User: The target is L-rhamnose mutarotase from Alphaproteobacteria: MDLAAESATLEAYDDAHATGQTPRAVIKALHRHGIAEMEIFRAGHRLVMILHLGEEFDPAGLAESERTDPDLAAWQLRMTTLQRAPFGDGEPWPEAHAVFRLSDHLSNKEMT
The starting antibody Fv is: VH: QVQLVQSGAEVKKPGASVKVSCKASGYTFTGYDAHWVRQAPGQGLEWMGEIWTRYGYTNYNEKFKSRVTMTRDTSTSTVYMELSSLRSEDTAVYYCAREVETGFLDLWGQGTTVTVSS VL: DIQMTQSPSSLSASVGDRVTITCRASQGIGLQLAWYQQKPGKAPKLLIYSASNLHTGVPSRFSGSGSGTDFTFTISSLQPEDIATYYCQQGFLIPYTFGQGTKLEIK

Structure prediction before any mutation:
């Protein structure tokens, strides 16, 4: 995911995600649909998101909530004004693949 | 018979701590987060904090953050609120409540009266 | 923190009257407003959630409206059992905050 490269957009994105500034409807929807943790990292205008999924992960239920809950819809609309798809295919959060994991280069002798 | 049942009334001296329990029954405990709200005599309602029953995460009202601890025990479907360094101003009824829709508390415990007097 | 200001602080009305209580948020809260009824010695009871949705089992004489910063709670025809204190509460940001309450008396 990318942001528009304007400094006001970068600040607006950071402010919206600051502790205590994200609408509770958004926070509770993530929790309700089985997202155990979400981290978003920003370097310049580039964003990387890491999700930790719980056992009850429900992406279809989350998508339905974002469509039907006016407060979630308002948040999504606000985010689309700040965000830009990083590639020409229109995919806002393209799935990343792992290139390097240090533990893959360590001994497996104690595997259970 | 969806309900929250709280522990009984407490009388404490200034400087002591109190721990109130709140047992849930009739619903899936980890499906709904719990909140604590207090009410001083003749006063309004004051949100103290929340605990995410599934993961144990807490968020406290800054007013109480240094003195409050909320915990839960999923095996007994019970949430706890402990308030330390009690003052006379902490005399209140303490309620636990369930959040079913974001931001809204649909099920409340009966309340626990905590009296702090010298 | 988001301040919630209720008006009036107290109200006296006759059975059958239309009663209106207002709640103003210090910033926009979308529809994240609830109304509670509290009778003496009892826990609060949720009446209205998401500004206008009637909670299960709540009589239809109760209603709510508004969005953003200005919200209204209405009892269309006051009944004797409606003697209580009424609170609004925002659930948009933590800490959740309540209005100071409106004490409703029958007279």
């Amino acid at each position: 995911m990318d942001l528009a490269a304007e400094s006001a957009t970068l600040e607006a994105y950071d402010d919206a995600h600051a502790t205590g500034q994200t609408p509770r409807a958004v926070i509770k929807a993530l929790h309700r649909h089985g997202i155990a943790e979400m981290e978003i990292f920003r370097a310049g205008h580039r964003l990387v998101m890491i999700l930790h999924l719980g056992e009850e992960f429900d992406p279809a239920g989350l998508a339905e909530s974002e469509r039907t809950d006016p407060d979630l819809a308002a948040w999504q609309l606000r985010m689309t004004t700040l965000q830009r798809a990083p590639f020409g295919d229109g995919e806002p959060w393209p799935e990343a693949h792992a290139v390097f994991r240090l533990s893959d280069h360590l001994s497996n002798k104690e595997m259970t | 018979q969806v309900q929250l049942v709280q522990s009984g009334a407490e009388v404490k001296k200034p400087g002591a701590s109190v721990k109130v329990s709140c047992k849930a029954s009739g619903y899936t405990f980890t499906g709904y987060d719990a909140h604590w709200v207090r009410q001083a005599p003749g006063q309004g309602l004051e949100w103290m904090g929340e605990i995410w029953t599934r993961y144990g995460y807490t968020n406290y009202n800054e007013k109480f953050k240094s003195r409050v601890t909320m915990t839960r025990d999923t095996s007994t479907s019970t949430v706890y609120m402990e308030l330390s360094s009690l003052r006379s101003e902490d005399t209140a009824v303490y309620y636990c409540a369930r959040e079913v829709e974001t931001g809204f508390l649909d099920l409340w415990g009966q309340g626990t009266t905590v009296t702090v007097s010298s | 923190d988001i301040q919630m200001t209720q008006s009036p602080s107290s109200l006296s009305a006759s059975v059958g009257d239309r009663v209106t209580i207002t709640c103003r948020a210090s910033q926009g809260i979308g529809l994240q407003l609830a109304w509670y009824q509290q009778k003496p010695g009892k826990a609060p009871k949720l009446l209205i959630y998401s500004a206008s949705n009637l909670h299960t089992g709540v009589p239809s004489r109760f209603s709510g409206s508004g969005s953003g910063t200005d919200f209204t709670f209405t009892i269309s025809s006051l009944q004797p059992e409606d003697i209580a204190t009424y609170y609004c509460q925002q659930g948009f940001l933590i800490p959740y905050t309540f209005g100071q309450g409106t004490k409703l008396e029958i007279k």

Expert: All structures and outcomes here are computed predictions, not laboratory measurements.

User: Numbering each chain sequentially, with H: and L: for the antibody's heavy and light chains and no prefix for the target, what does L:G91S do?

Expert: L:Gly91, in CDR-L3, only grazes Arg24. The change is predicted to boost binding, so this variant becomes the template for further changes. Serine is just as marginal a contact, although H:Trp52 now rests against Lys28. The local contacts do not explain the gain.

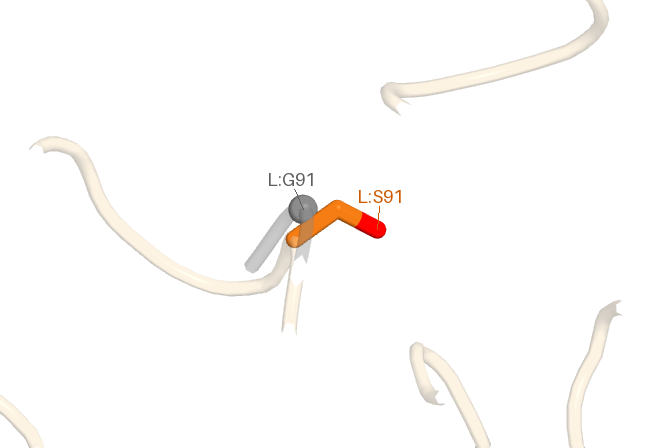
L:G91S, with the old residue in gray and the new in orange; target residues, blue in close-ups, are too distant to be drawn here. Dashes in these pictures mark polar contacts in a single prediction; the text counts only contacts that most of the models share.

User: What about L:I29V, L:L31Y and L:Q32S in CDR-L1?

Expert: L:Ile29 has no lasting contact, L:Leu31 lies against Pro70 with a backbone hydrogen bond to Asp71, and L:Gln32 touches and hydrogen-bonds Asp71. Computed binding goes up, and all three changes are kept. Valine brushes Asp71, tyrosine preserves leucine's contacts, and serine hydrogen-bonds Asp71 through both side chain and backbone. The smaller serine may let the loop settle around this carboxylate, but its contribution is not isolated.

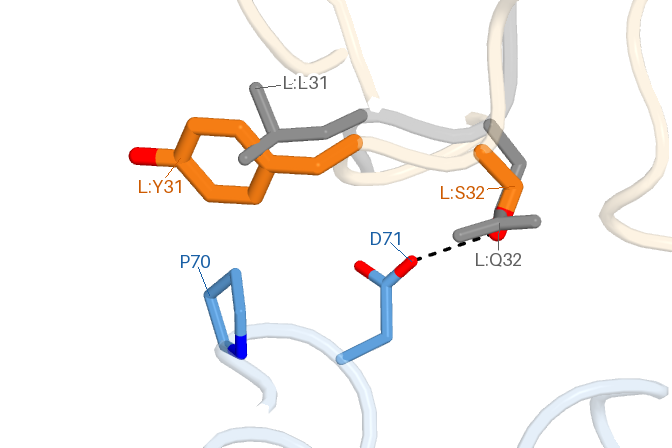
L:L31Y and L:Q32S beside target Pro70 and Asp71.

User: How does a variant with H:R54S, H:T102R, H:G103L and L:I94L fare?

Expert: H:Arg54, in CDR-H2, forms a salt bridge with Glu56. In CDR-H3, H:Thr102 sits against the helical residues Arg24, Ala25 and Lys28, while H:Gly103 makes no stable contact. L:Ile94 touches Arg24.

The modelled interface improves, making this the template. H:Leu103 takes over the helix patch, H:Arg102 reaches Asp69, and L:Leu94 stays on Arg24. H:Ser54 gives up the salt bridge and skims His31. Plausibly, leucine suits the patch's nonpolar carbons while arginine complements the acidic loop, though no single change can take the credit.

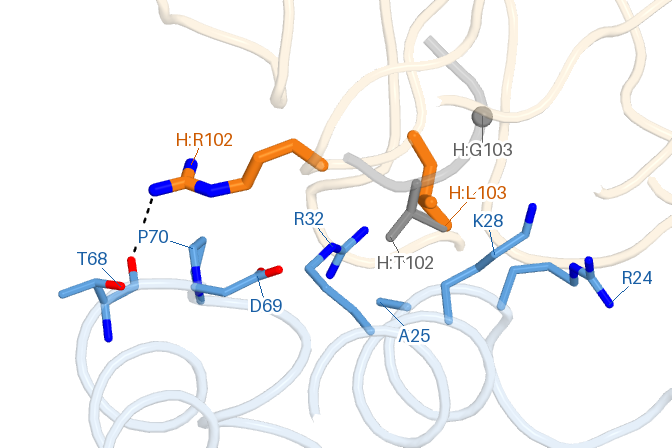
H:T102R and H:G103L with target residues including Arg24, Ala25, Lys28 and Asp69.

User: And H:R102T with L:N53T and L:L94I?

Expert: H:Arg102 contacts Asp69, L:Leu94 contacts Arg24, and L:Asn53, in CDR-L2, has no regular partner. This is a poorer predicted binder, so the template stands. Neither threonine engages the target, while isoleucine still meets Arg24. Losing the Asp69 contact is the likeliest cause.

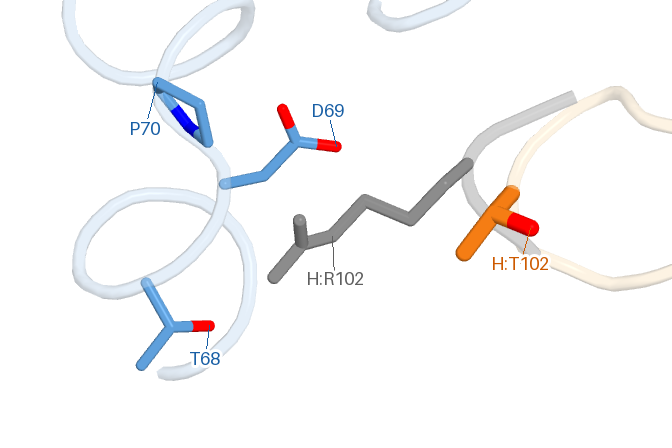
H:R102T near target Thr68, Asp69 and Pro70.

User: What happens with L:F92E, L:L93Y and L:Y96F in CDR-L3?

Expert: L:Phe92 rests on Pro23 and shares a main-chain hydrogen bond with Arg24. L:Leu93 touches Gln21, and L:Tyr96 grazes Arg24. Computed binding goes down sharply, and the changes are dropped. Glutamate retains the old contacts but lies near the negatively charged Asp71. L:Tyr93 spreads over Gln21, Thr22 and Pro23, and L:Phe96 remains peripheral. Charge repulsion may outweigh any benefit from the broader packing.

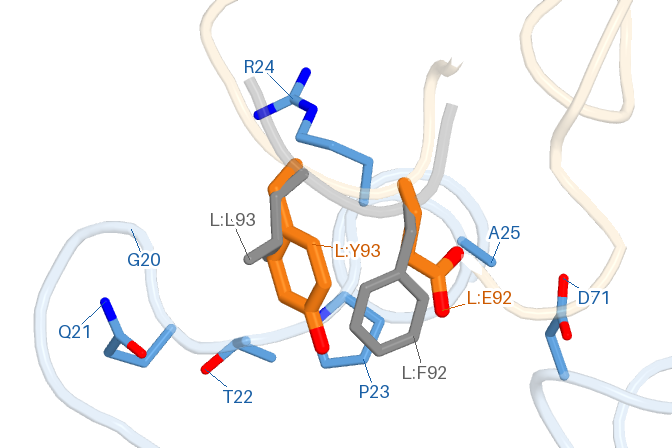
L:L93Y and L:F92E with target Gly20 through Ala25 and Asp71.

User: What does L:F92Y do alone?

Expert: The phenylalanine covers Pro23, its backbone bonded to that of Arg24. Predicted binding is about the same, and the template keeps phenylalanine. Tyrosine reproduces these contacts, suggesting that either ring serves and the hydroxyl adds little.

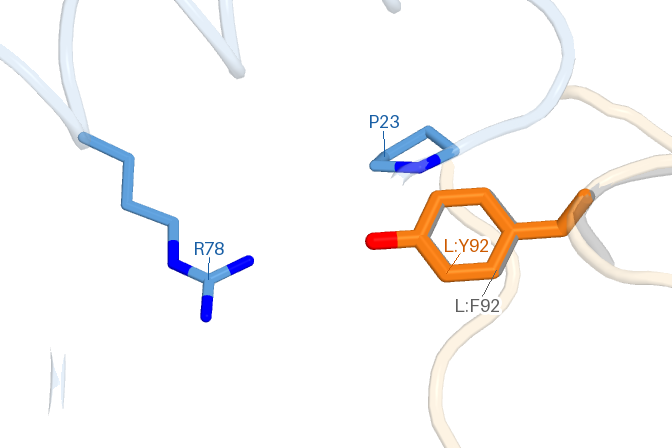
L:F92Y with target Pro23 and Arg78.

User: How about H:S54R, L:Y31E and L:L94G?

Expert: H:Ser54 skims His31, L:Tyr31 engages Pro70 and Asp71, and L:Leu94 leans on Arg24. The modelled interface deteriorates greatly, so the variant is set aside. Arginine finds no steady partner, and glycine hardly reaches Arg24, although L:Tyr96 closes onto that residue and H:Tyr57 meets His31. Glutamate keeps tyrosine's contacts. An acid beside Asp71 and the loss of leucine's bulk could both be costly.

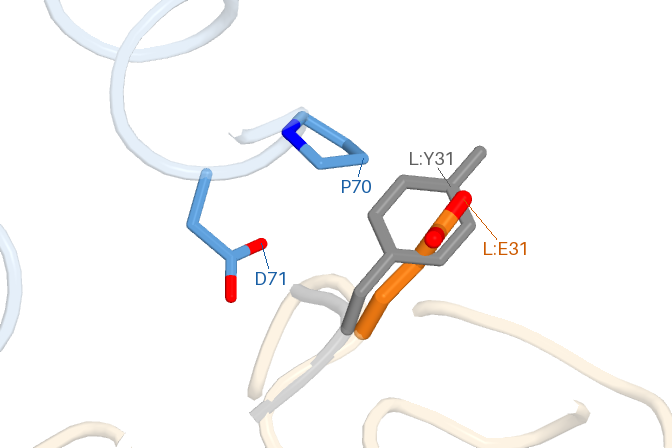
L:Y31E beside target Pro70 and Asp71.

User: What is the effect of L:S91N?

Expert: L:Ser91 has only a glancing contact with Arg24. Computed binding holds roughly level, and serine stays. Asparagine touches Arg24 just as lightly, which may be why the exchange matters little.

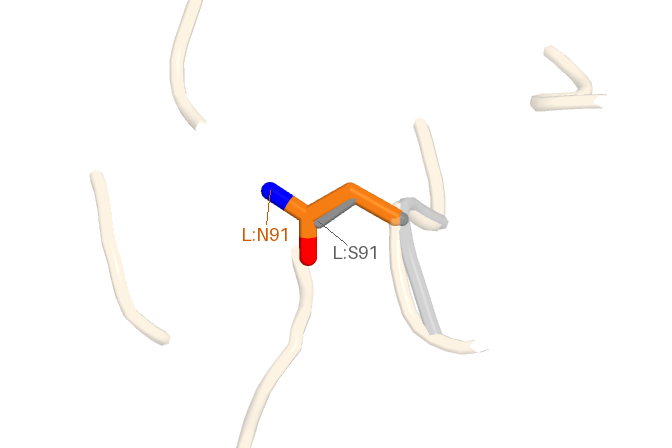
L:S91N, with no target residue near enough to draw.

User: Suppose H:D33F is combined with L:Y31F, L:S32N and L:L94S?

Expert: H:Asp33, in CDR-H1, forms a salt bridge with Lys28. L:Tyr31 covers Pro70 and, like L:Ser32, hydrogen-bonds Asp71, while L:Leu94 meets Arg24. The combination is predicted to diminish binding severely and is not kept.

H:Phe33 touches Lys28 but cannot pair with its charge. L:Phe31 disengages, L:Asn32 bonds Asp71 without the backbone link, and L:Ser94 still contacts Arg24. Nearby heavy-chain contacts also shift, with H:Trp52 trading Ile27 and Lys28 for Arg32. The lost salt bridge and backbone bonds probably share the blame.

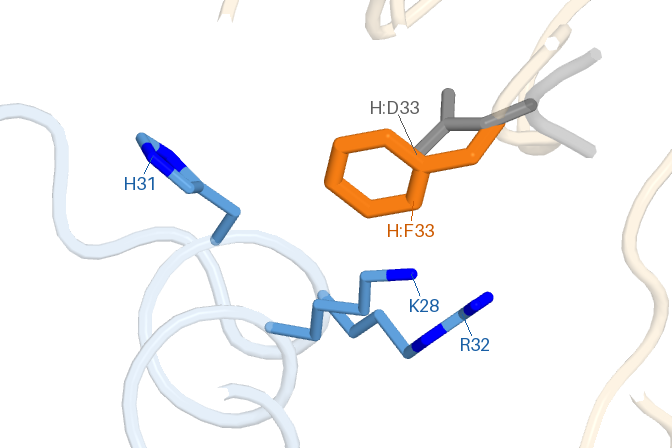
H:D33F with target Lys28, His31 and Arg32.

User: What about H:Y55I, H:F104E and L:F92Y together?

Expert: H:Tyr55, in CDR-H2, lies against His31, and H:Phe104, in CDR-H3, has no persistent contact. L:Phe92 engages Pro23 and the Arg24 backbone. This variant is a better predicted binder and becomes the template. Isoleucine still meets His31, glutamate stays off the target, and tyrosine preserves the contacts at position 92. Since L:F92Y alone is neutral, the gain probably involves the heavy-chain changes, but these contacts do not reveal how.

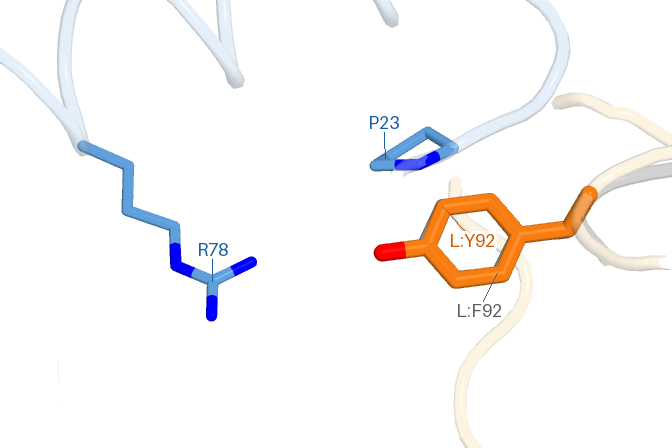
L:F92Y in this combination, near target Pro23 and Arg78.

User: How do H:D33S, H:E101Y, H:L103F and L:L93T fare?

Expert: H:Asp33 pairs with Lys28, and H:Glu101 lies against Arg32 with a backbone hydrogen bond. H:Leu103 covers Arg24, Ala25 and Lys28, and L:Leu93 touches Gln21. Computed binding goes down steeply, leaving the template unchanged.

H:Tyr101 reaches Lys28, Ala29, Arg32 and Ser65 and hydrogen-bonds Asp69. However, H:Ser33 and H:Phe103 lose hold of the target, and L:Thr93 merely brushes it. H:Ile55 also leaves His31, and H:Arg102 loses a hydrogen bond to the Thr68 backbone. Tyrosine's wide reach apparently cannot make up for the missing salt bridge and helix packing.

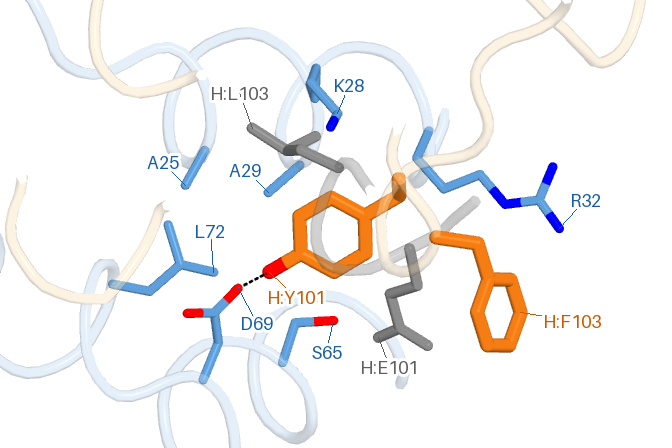
H:E101Y and H:L103F with target residues including Ala25, Lys28, Arg32 and Asp69.

User: And L:V29I, L:Y31I and L:L93N?

Expert: L:Val29 brushes Asp71, L:Tyr31 contacts Pro70 and Asp71, and L:Leu93 rests on Gln21. The modelled interface deteriorates, so none is carried forward. Both isoleucines keep the earlier contacts, while asparagine swaps the Gln21 packing for a hydrogen bond to the Gly20 backbone. That may be a poor trade, since a polar group must shed water to form such a bond. Isoleucine may also cover Pro70 less well than tyrosine.

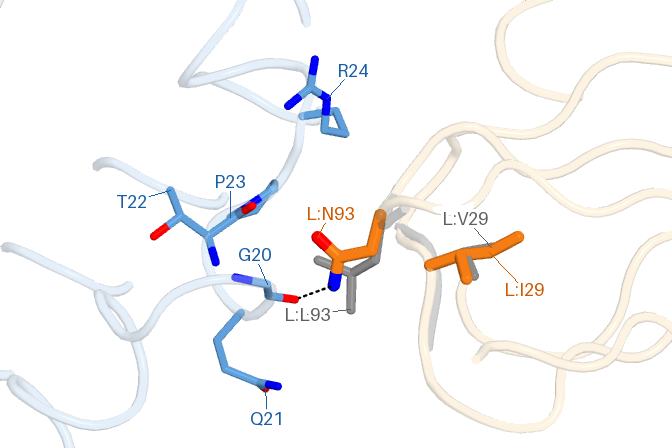
L:L93N and L:V29I with target Gly20 through Arg24.

User: What follows from H:E101K, H:L103R, L:S91K and L:L94A?

Expert: H:Glu101 contacts Arg32 and H:Leu103 covers the helix patch, while L:Ser91 grazes Arg24 and L:Leu94 sits against it. The result is a far poorer predicted binder and is discarded. The antibody cannot be placed reliably on the target, so its new contacts are unknown. Positive charges facing Arg24, Lys28 and Arg32 plausibly cause repulsion.

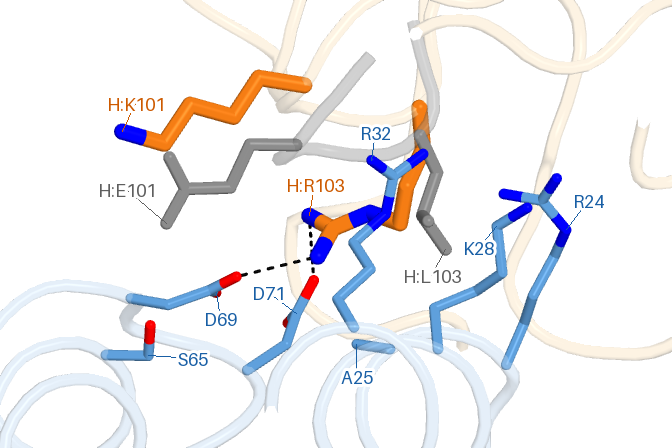
H:L103R and H:E101K with target residues including Arg24, Lys28 and Arg32.

User: What about L:Y31I, L:L93W and L:L94R?

Expert: L:Tyr31 engages Pro70 and Asp71, L:Leu93 meets Gln21, and L:Leu94 meets Arg24. These changes are predicted to diminish binding greatly, and the template stays. Isoleucine and tryptophan keep their predecessors' partners, but arginine only skims Thr19 and Arg24. Elsewhere, His31 gains a hydrogen bond from H:Asp33 and loses H:Ile55, while L:Tyr92 reaches Asp71. Replacing nonpolar packing on Arg24 with a like charge is a likely contributor.

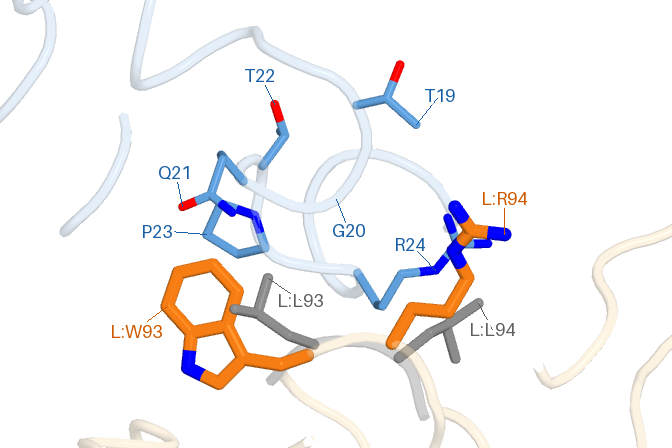
L:L93W and L:L94R with target Thr19 through Arg24.

User: What does L:Y96Q do?

Expert: L:Tyr96 makes only faint contact with Arg24. Computed binding is essentially unchanged, and tyrosine is retained. Glutamine has no consistent partner, while H:Glu99 gains packing against Lys28. The ring appears to contribute little here.

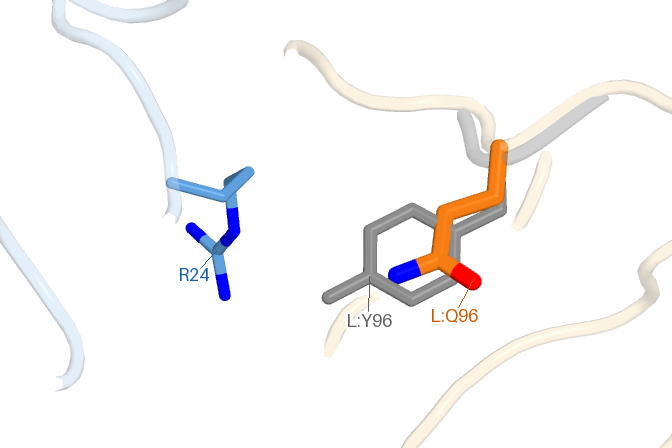
L:Y96Q near target Arg24.

User: Which design is best overall?

Expert: It is the template formed by adding H:Y55I, H:F104E and L:F92Y to the earlier retained changes. It is a far better predicted binder than the start, with a confidently modelled interface.

Its sequence is: VH: QVQLVQSGAEVKKPGASVKVSCKASGYTFTGYDAHWVRQAPGQGLEWMGEIWTSIGYTNYNEKFKSRVTMTRDTSTSTVYMELSSLRSEDTAVYYCAREVERLELDLWGQGTTVTVSS VL: DIQMTQSPSSLSASVGDRVTITCRASQGVGYSLAWYQQKPGKAPKLLIYSASNLHTGVPSRFSGSGSGTDFTFTISSLQPEDIATYYCQQSYLLPYTFGQGTKLEIK

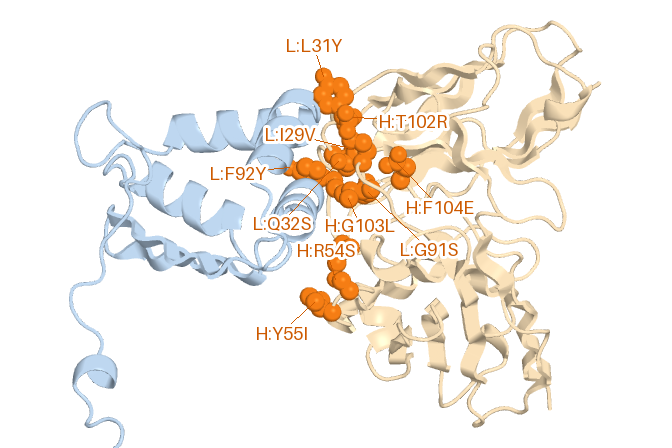
The whole final complex, with the target pale blue, the binder pale orange and side chains that differ from the start as orange spheres.

User: What does this target want from a binder?

Expert: The predictions favor acids and nonpolar side chains around its basic helix. H:Asp33, H:Glu50 and H:Glu99 pair with Lys28, H:Glu50 also pairs with Arg24, and H:Glu101 lies against Arg32. H:Leu103 and L:Leu94 supply aliphatic packing around Arg24, while H:Trp52 and H:Ile55 cover His31, which H:Ser54 hydrogen-bonds.

Along the acidic stretch, they favor positive H:Arg102 at Asp69, aromatic L:Tyr31 on Pro70 and small, polar L:Ser32 at Asp71. A ring, as in L:Phe92 or L:Tyr92, suits Pro23, and nonpolar L:Leu93 suits Gln21. L:S91N and L:Y96Q are tolerated.

The predictions disfavor acids near Asp71, positive charges facing the basic helix, loss of the H:Asp33 salt bridge and very small replacements for L:Leu94. Each of these cautions is inferred from variants carrying several changes at once.